Scientist: The target here is a ribosomal protein S18 acetylase RimI-like enzyme from Pseudomonadota, and what stands out at its binding site is a tyrosine in a loop, touched by the binder from several directions. The binder is a nanobody. These are the two sequences.
Target: MASPTDVRTDLSIRLANADDDDFILGLVGRFVEFELPPWRRRGECAQGIRNDIERHLAEQPPGSHIFVAENADGERVGFLHLQFVIDYFTSAQNCHISDLAVAPAFDGQGIGAALLAHAEAWARAHHCRHLTLAVFPGNTRARALYERHGFGIDVLRMAKPVR
Starting nanobody: QVQLQESGGGLVQAGGSLRLSCTTSGLTFDNIIMSWFRQAPGEEREFVGAINTGTGNTDYADSVKGRFTISRDNAKNTFYLQMNSLKTEDTAVYYCAAGKPNFDGGYFTLDYWGQGTQVTVSS

Computed backbone of the complex, before any changes:
């Protein structure tokens, strides 16, 4: 049973529209502003993430939904990109968190937790069996948030340089 | 270029059966997911079921499990949705979708979608 603090009346989470594109794309840096593995170039990662988000904003593929969180003052404070995916092993429908970001001015105000709660409610409403995500190992803040909200490690993707 | 086209929709009485077809072109059937979704008026698309062509594993939404079956005919490049014991709640536009594996996340994205076929179940 969710606690009373899981229901935020001071945030509105809505589907994004075209007026939100610059806000969403302005947050791409949040996905690469922590320690990356030594073989990852920050610019390349940021560009790949930006290109993917731009495609979803422009094409709006079925099963891909981008949400924006607004505070009581009408300020945009974060966004959440959810995709329905099919599990490789079980063929079950899962809800995948492709992107979750909070605007830096609003860090530490429980907005990430509110976006996760929205993602879980969305997954439940669409009868997904799991809520899934991938996170860079150096993104310790996001990992702590996810662990507090019941995420465990599913599959580790590992790499080593080859000379 | 990958294309998916649904057919076989129509009007059927509750308790009846229909078989939907999804004809594919530009797909190879090795290691892909084929899935069916549906969308009732005023609602969002709803997962119906999927088959992994590599493993043969299937899953179905709880609302249709035991009544609907996905199958394939590789010689005809066609996937089927056999719908039995139809209910008025099954009234929707039915879409087929397909995708390639994303092994990094352990899932398939649904990259290709058909245009949909209408199924109407009357009481």
């Amino acid at each position: 049973m969710a606690s009373p603090t899981d229901v935020r009346t001071d945030l509105s989470i809505r589907l994004a529209n075209a007026d939100d594109d610059d806000f969403i794309l302005g947050l791409v840096g949040r996905f690469v502003e922590f320690e990356l593995p030594p073989w990852r170039r920050r610019g390349e990662c940021a560009q790949g993430i930006r290109n993917d988000i731009e495609r979803h904003l422009a094409e709006q593929p079925p099963g891909s939904h981008i949400f924006v969180a607004e505070n009581a003052d009408g300020e945009r404070v974060g966004f959440l990109h959810l995709q329905f995916v099919i599990d490789y092993f079980t063929s079950a429908q899962n809800c995948h968190i492709s992107d979750l970001a909070v605007a830096p001015a609003f860090d530490g105000q429980g907005i990430g937790a509110a976006l996760l709660a929205h993602a879980e409610a969305w997954a439940r409403a669409h009868h997904c069996r799991h809520l899934t995500l991938a996170v860079f190992p150096g993104n310790t803040r996001a990992r702590a948030l996810y662990e507090r909200h019941g995420f465990g490690i599913d599959v580790l993707r590992m790499a080593k340089p080859v000379r | 270029q990958v294309q998916l086209q649904e057919s076989g929709g129509g009007l059927v009485q509750a308790g009846g059966s229909l078989r939907l077809s999804c004809t594919t072109s530009g797909l190879t059937f090795d290691n892909i997911i084929m899935s069916w979704f549906r969308q009732a008026p005023g609602e969002e698309r709803e997962f119906v079921g999927a088959i992994n062509t590599g493993t043969g594993n299937t899953d179905y939404a709880d609302s249709v499990k035991g009544r609907f079956t996905i199958s394939r005919d590789n010689a005809k490049n066609t996937f089927y949705l056999q719908m039995n014991s139809l209910k008025t709640e099954d009234t929707a536009v039915y879409y087929c979708a397909a995708g390639k594996p994303n092994f990094d996340g352990g899932y398939f994205t649904l990259d290709y979608w058909g245009q949909g076929t209408q199924v109407t179940v009357s009481s």
How does the starting design hold that tyrosine?

Colleague: It is Tyr88 of the target, counting sequentially along each chain as shown. In the starting model, the binder's Pro101, Phe103 and Phe108, all in CDR3, lie against it, and binder Asn52, in CDR2, hydrogen-bonds to its backbone. Next door, target Ile86 receives binder Ile33, Phe47 and Leu110. Further out, binder Asp59 forms a salt bridge with target Arg129. All of this, structures and binding effects alike, is computed; none of it is an experimental finding.

Scientist: Take that design as the baseline. Any binding penalty from Ala50→Leu/Ile51→Leu/Tyr107→Trp/Phe108→Tyr?

Colleague: Yes, a large predicted penalty, so the baseline stands. Ala50 and Ile51, in CDR2, only graze the target. In CDR3, Tyr107 rests on target Val85 and His96, while Phe108 covers Tyr88 and pairs with Ile86 backbone to backbone. The variant has no reliably modelled interface to compare. One possible factor is the polar hydroxyl that Tyr108 brings to a greasy spot, but four mutations arrive together.

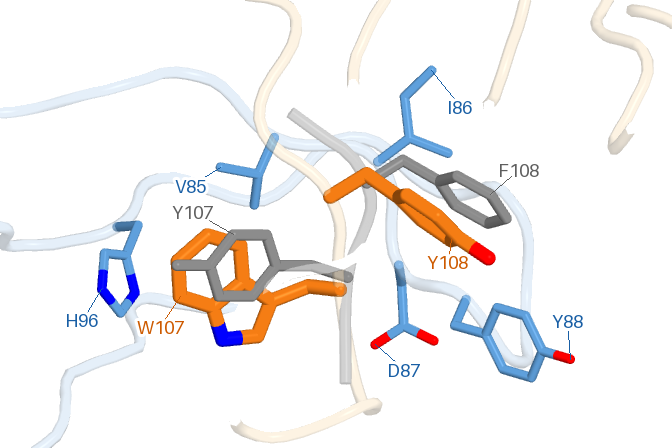
Tyr107→Trp and Phe108→Tyr in close-up, old side chains gray, new ones orange, with target residues including Val85, Ile86, Tyr88 and His96 in blue. These views use one predicted model apiece and draw its polar contacts as dashes; the text follows the consensus of the predictions, so the two can differ.

Scientist: Up, down, or flat: how does Ser35→Phe/Ile51→Glu affect binding?

Colleague: Down, and by a lot, in the predictions. The baseline is unchanged. Ser35, in CDR1, lightly meets target Ile86, and Ile51, in CDR2, does the same with Ser91. The new contacts can't be modelled with confidence. My inference is that a bulky ring in place of a small serine, or a charge in place of a greasy side chain, upsets a snug region; the pair doesn't say which.

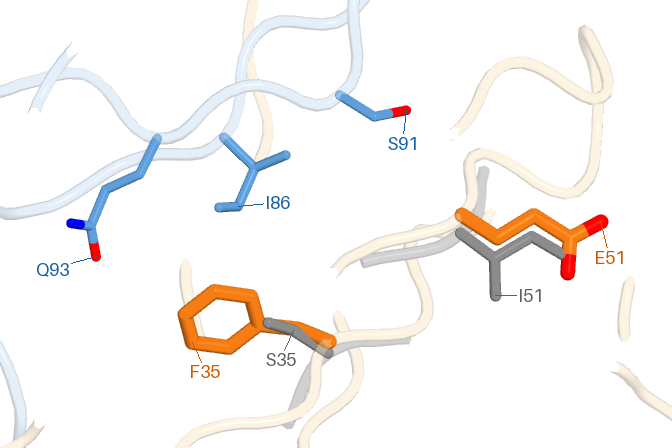
Ser35→Phe and Ile51→Glu, shown with target Ile86, Ser91 and Gln93.

Scientist: Should I prioritize Phe103→Tyr/Tyr107→Leu when choosing which binders to make?

Colleague: No, deprioritize it; predicted binding falls, and the baseline stays. Both residues are in CDR3. Phe103 sits against target Tyr88, and Tyr107 against Val85 and His96. With no dependable model of the variant's contacts, I can't say which mutation does the harm, or how.

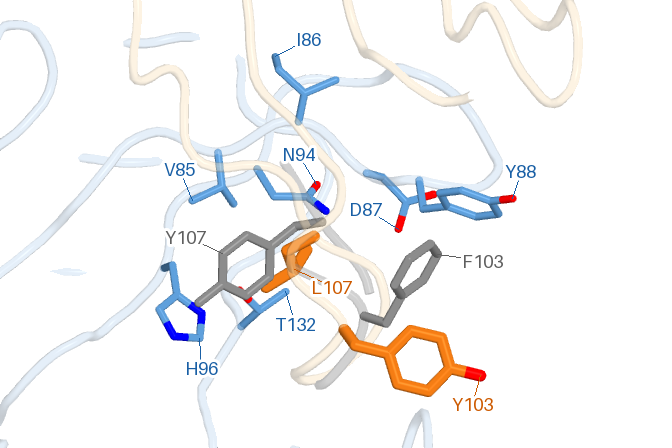
Phe103→Tyr and Tyr107→Leu, shown with target residues including Val85, Tyr88 and His96.

Scientist: Should I expect Phe108→Leu/Leu110→Val to leave binding intact, or change it?

Colleague: Change it, much for the worse, by prediction. Neither mutation is kept. In the baseline, Phe108 lies on target Tyr88 and shares a backbone hydrogen bond with Ile86, which Leu110 also covers. The variant's own contacts are too uncertain to read. Both replacements offer less surface, and Leu108 has no aromatic ring to set against Tyr88, which probably matters, though the two effects can't be separated.

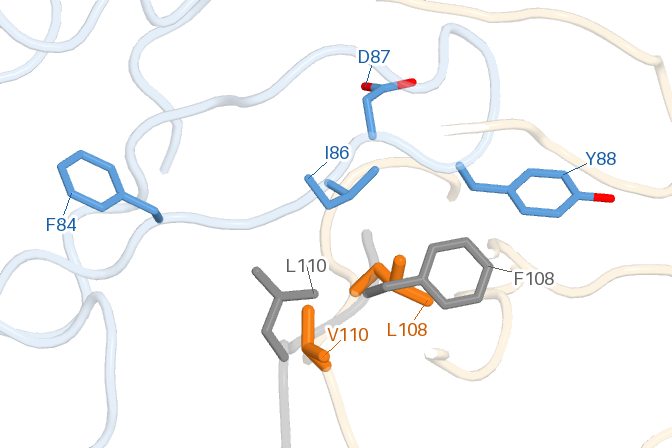
Phe108→Leu and Leu110→Val, shown with target Phe84, Ile86, Asp87 and Tyr88.

Scientist: Any binding penalty from Asn57→His/Tyr107→Leu?

Colleague: Yes, a plain one is predicted, and the baseline holds. Asn57, in CDR2, reaches the backbone of target Phe89 with its side chain, while its own backbone bonds to Ser91. Tyr107 has its place on Val85 and His96. The model doesn't settle what replaces these contacts. Leu107 has now appeared in two weakened variants, each time with a partner, so it can't be blamed outright.

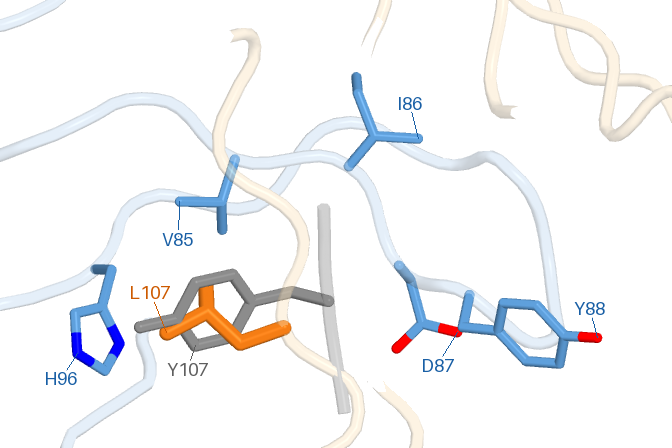
Tyr107→Leu, shown with target Val85, Ile86, Asp87, Tyr88 and His96.

Scientist: Asn31→Arg/Asn52→Leu/Pro101→Lys/Tyr107→Ser: up, down, or flat?

Colleague: Down, with a large predicted loss; the baseline remains. Asn31, in CDR1, skims target Tyr88. Asn52 hydrogen-bonds to that residue's backbone, Pro101 lies against it, and Tyr107 covers Val85 and His96. The variant's interface isn't resolved reliably. Leucine's side chain can't hydrogen-bond, so losing Asn52's bond is a likely contributor, but only one among four mutations.

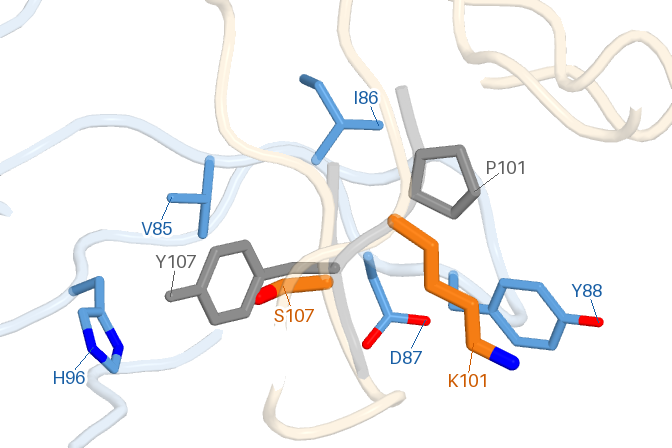
Pro101→Lys and Tyr107→Ser, shown with target residues including Val85, Tyr88 and His96.

Scientist: Should I prioritize Asp59→Pro/Phe103→Tyr?

Colleague: No, deprioritize it; predicted binding falls sharply, and the baseline is kept. Asp59, in CDR2, touches target Ser91 and Ala92 and forms the salt bridge with Arg129. Phe103 sits on Tyr88. The variant's contacts can't be trusted, but proline carries no charge, so it can't replace that salt bridge. That plausibly accounts for part of the loss, with Tyr103 as a possible accomplice.

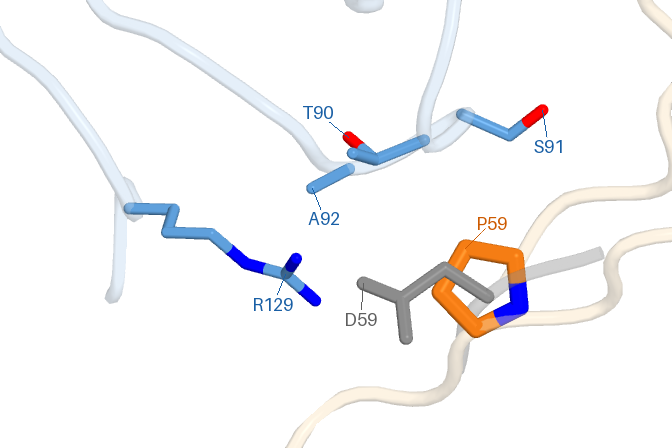
Asp59→Pro, shown with target Thr90, Ser91, Ala92 and Arg129.

Scientist: Does Ile33→Val/Thr58→Ile/Gly106→Lys/Thr109→Tyr leave binding intact, or change it?

Colleague: Change it, for the better, the predictions say. All four mutations go into the new baseline. Val33 still covers target Ile86, and Ile58 touches Thr90 and Ser91 as lightly as Thr58 did. In CDR3, Lys106 keeps the backbone bond to Tyr88 and adds contact with Phe89 and Val155. Tyr109 settles on Gln83, Val85 and His96, where Thr109 had no steady contact. Some bonds to Arg129 disappear, from binder Tyr60 and Asp62, but Asp59's remains. The larger side chains at 106 and 109 probably help by covering more of the target, though the four aren't tested apart.

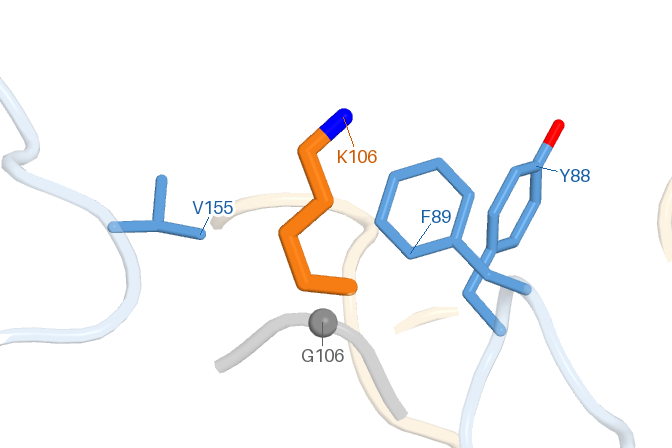
Gly106→Lys, shown with target Tyr88, Phe89 and Val155.

Scientist: On that new baseline, any binding penalty from Gly105→Val/Leu110→Met?

Colleague: Yes, a large one is predicted, so neither is carried forward. Gly105 only brushes target Tyr88, whereas Leu110 lies firmly on Ile86. The model offers no dependable view of the replacements. Methionine is greasy too, so polarity doesn't explain the drop, and the contacts leave the cause open.

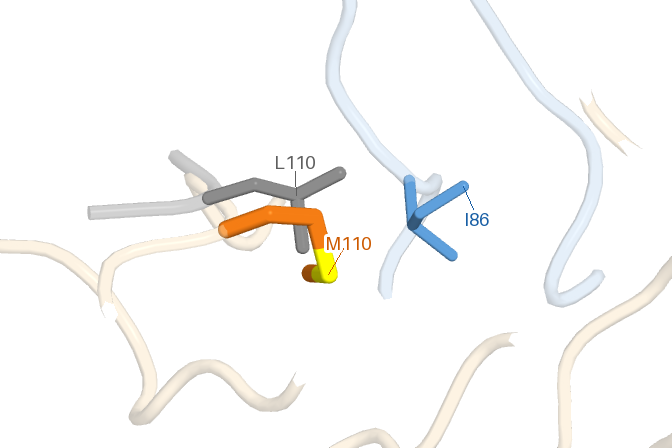
Leu110→Met, shown with target Ile86.

Scientist: Asn31→Trp/Phe103→Glu: up, down, or flat?

Colleague: Flat, as far as the predictions can tell, and the baseline doesn't move. Trp31 makes fuller contact with target Tyr88 than Asn31 did. Phe103, which leans on Arg157 in this baseline, gives way to a glutamate that hardly meets it. Binder Tyr107 also gains a hydrogen bond and closer contact with His96. Gains and losses may simply offset each other.

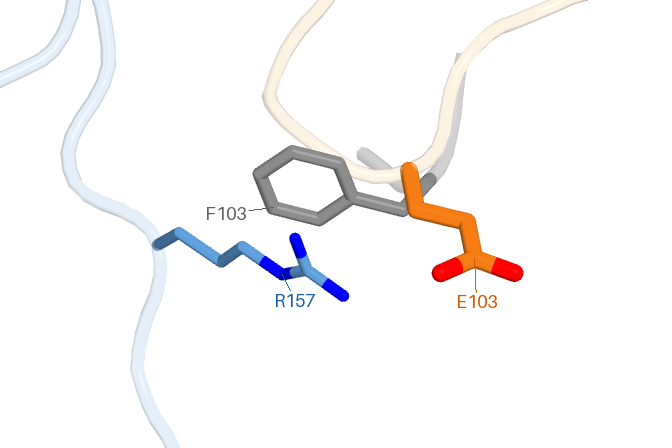
Phe103→Glu, shown with target Arg157.

Scientist: Should I prioritize Asn57→Gly/Lys106→Gln?

Colleague: No particular reason; predicted binding is about unchanged, and the baseline stays. Gly57 has no side chain to bond with the backbone of target Phe89, but its own backbone still bonds to Ser91. Gln106 keeps the backbone pairing with Tyr88 and the contact with Val155, losing the one with Phe89. Tyr107 picks up a hydrogen bond to His96, which may compensate.

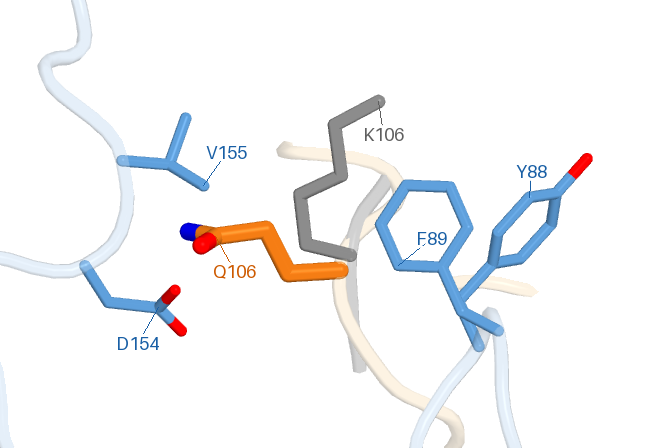
Lys106→Gln, shown with target Tyr88, Phe89, Asp154 and Val155.

Scientist: Would Gly105→Val/Phe108→Val/Tyr109→Phe/Leu110→Met leave binding intact, or change it?

Colleague: Change it, much for the worse, in the computed comparison. The baseline survives. It has Phe108 against target Ile86 and Tyr88, Tyr109 on Gln83, Val85 and His96, and Leu110 on Ile86, with Gly105 just grazing Tyr88. The variant's arrangement is unclear. Val108 is smaller and lacks a ring, a likely weakness beside Tyr88, but this stretch changes at four places at once.

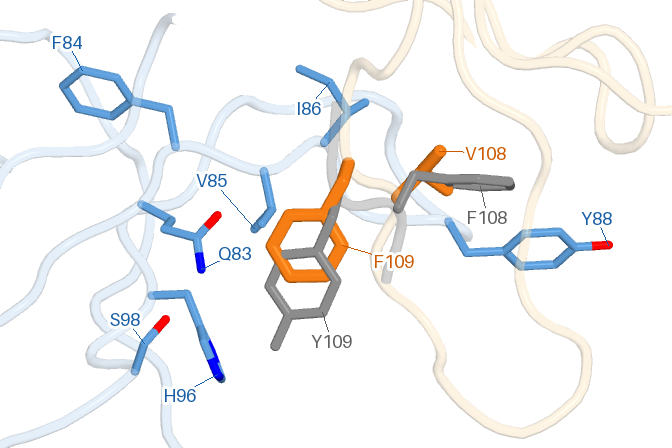
Phe108→Val and Tyr109→Phe, shown with target residues including Gln83, Val85, Ile86, Tyr88 and His96.

Scientist: Any binding penalty from Asn31→Ala/Asn52→Ser?

Colleague: Yes, a plain penalty is predicted, and the baseline is retained. Asn31 has only slight contact with target Tyr88, while Asn52's side chain bonds to its backbone. No trustworthy contacts are available for the variant. Serine is polar but shorter than asparagine, so it may fail to make the same bond; that is an inference, and Ala31 could contribute.

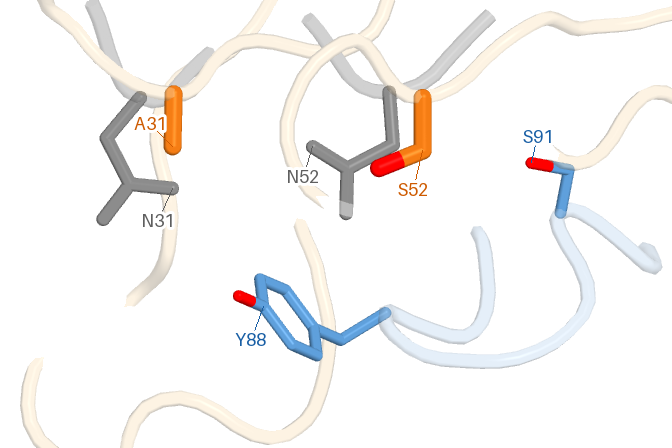
Asn31→Ala and Asn52→Ser, shown with target Tyr88 and Ser91.

Scientist: Ile58→His/Tyr109→Arg: up, down, or flat?

Colleague: Flat, by prediction, so the baseline is unaltered. His58 touches target Thr90 and Ser91 as faintly as Ile58 did. Arg109 gives up Tyr109's contacts with Gln83, Val85 and His96 for a salt bridge with the target's Asp52, but it also comes near the target's Arg55, which has the same charge. Attraction and repulsion may partly cancel.

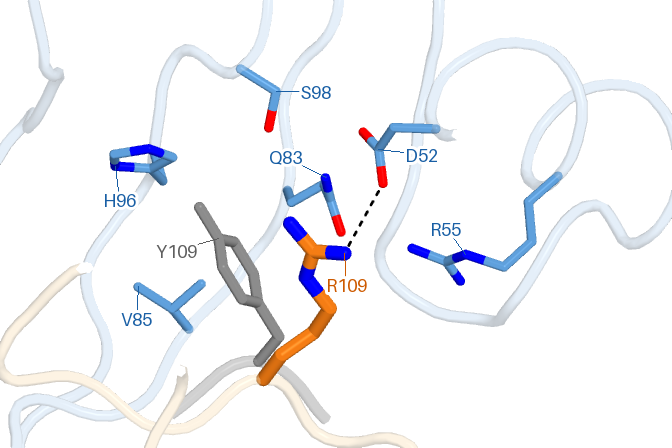
Tyr109→Arg, shown with target residues including Asp52, Arg55, Gln83, Val85 and His96.

Scientist: Should I prioritize Gly54→Arg/Asn57→Val?

Colleague: Yes, prioritize it; predicted binding rises, and both mutations join the baseline. They are in CDR2. Arg54 makes slight contact with target Tyr88, where Gly54 had none that lasted. Val57 loses the side-chain bond to Phe89's backbone but rests on Thr90, and its own backbone still bonds to Ser91. That greasy contact may repay the lost bond, though the pair doesn't reveal which mutation matters more.

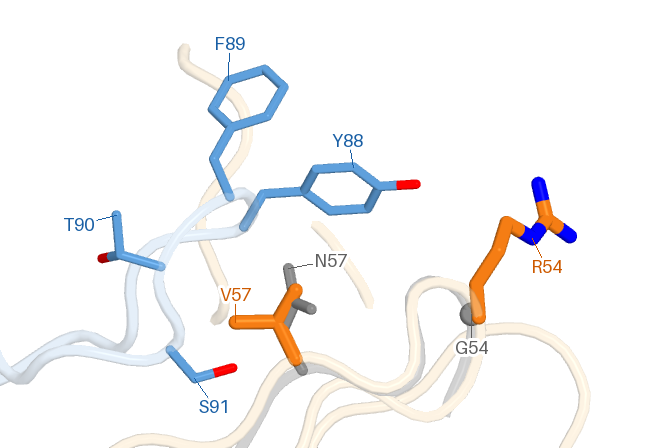
Gly54→Arg and Asn57→Val, shown with target Tyr88, Phe89, Thr90 and Ser91.

Scientist: From there, does Asn31→Leu/Lys106→Ile/Phe108→Lys/Tyr109→Ser leave binding intact, or change it?

Colleague: Change it, much for the worse, the model predicts; the baseline stays put. This time the contacts are readable. Leu31 loses Asn31's light touch on target Tyr88. Ile106 keeps its backbone bond to Tyr88 and covers Phe89 and Val155. Lys108 keeps the backbone bond to Ile86 and contact with Tyr88, but no longer covers Ile86. Ser109 only skims Gln83 and Val85, and His96 is lost. Replacing two aromatic side chains with a charged one and a small one probably costs greasy contact.

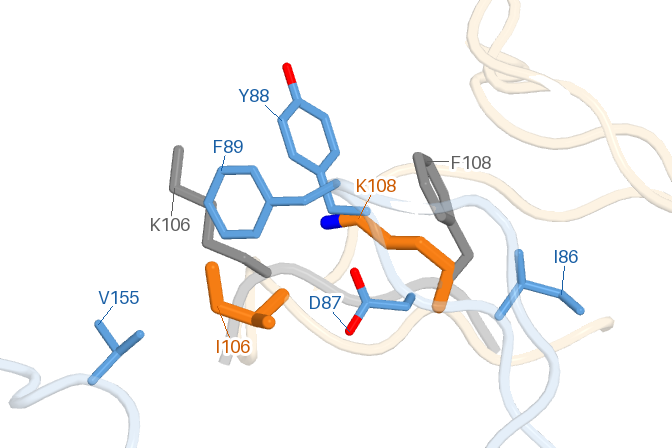
Lys106→Ile and Phe108→Lys, shown with target Ile86, Asp87, Tyr88, Phe89 and Val155.

Scientist: Any binding penalty from Gly105→Leu/Tyr107→Leu?

Colleague: None; it's a predicted bonus, and both mutations are adopted. Leu105 lightly meets target His96 and Ala134. Leu107 still covers Val85 and His96, without Tyr107's hydrogen bond to His96. Elsewhere, binder Arg54 now hydrogen-bonds to Tyr88, and Pro101 and Phe103 rest on it. Those added contacts may explain the gain. Leu107 was in two weaker variants earlier, so its value seems to depend on its surroundings.

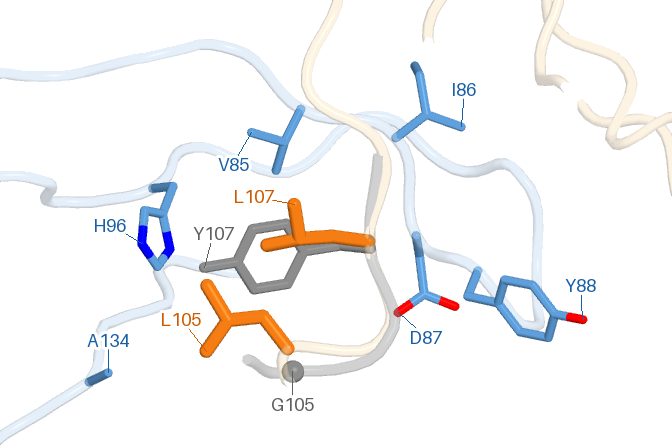
Gly105→Leu and Tyr107→Leu, shown with target residues including Val85, Tyr88, His96 and Ala134.

Scientist: So which design comes out best overall?

Colleague: This last one, predicted to bind far better than the start. It carries Ile33→Val, Gly54→Arg, Asn57→Val, Thr58→Ile, Gly105→Leu, Gly106→Lys, Tyr107→Leu and Thr109→Tyr.
Final nanobody: QVQLQESGGGLVQAGGSLRLSCTTSGLTFDNIVMSWFRQAPGEEREFVGAINTRTGVIDYADSVKGRFTISRDNAKNTFYLQMNSLKTEDTAVYYCAAGKPNFDLKLFYLDYWGQGTQVTVSS

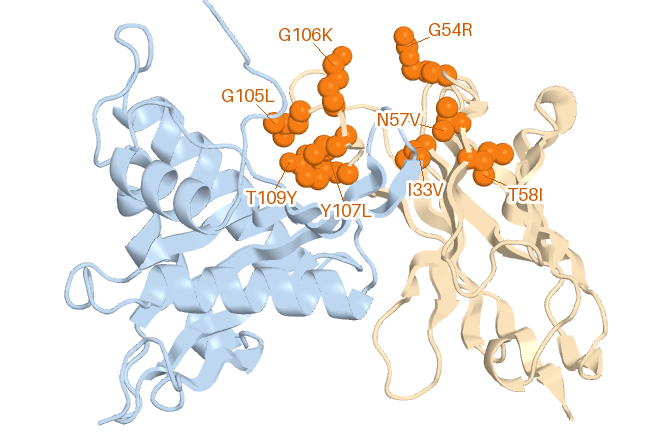
The whole final complex, target pale blue and binder pale orange, with the side chains that differ from the start as orange spheres.

Scientist: What does this target want from a binder?

Colleague: The predictions favor a greasy, partly aromatic CDR3 over target Ile86 and Tyr88. Keep Phe108 and Leu110: every variant that changes either is predicted to be far worse, though always with other mutations alongside. At 109, tyrosine suits Gln83, Val85 and His96; arginine is tolerated, while serine and phenylalanine appear only in much weaker combinations.

In CDR2, keep Asn52 for its bond to the backbone of Tyr88, and Asp59 for its charge opposite Arg129. Both losses come in mixed variants, so the case is suggestive. Position 57 accepts valine, and glycine does no clear harm, perhaps because its backbone bond to Ser91 persists in both. At 106, lysine is favored and glutamine is about as good.

Some positions depend on context. Leu107 fails in two combinations and succeeds in a third. At 105, valine appears only in poor variants, both with Leu110→Met, yet leucine appears in the best design. At 103, tyrosine shows up only in weaker variants, yet glutamate, paired with Trp31, is neutral.

So avoid trimming or charging the Phe108 patch, giving up the negative charge facing Arg129, or judging any mutation by one combination alone.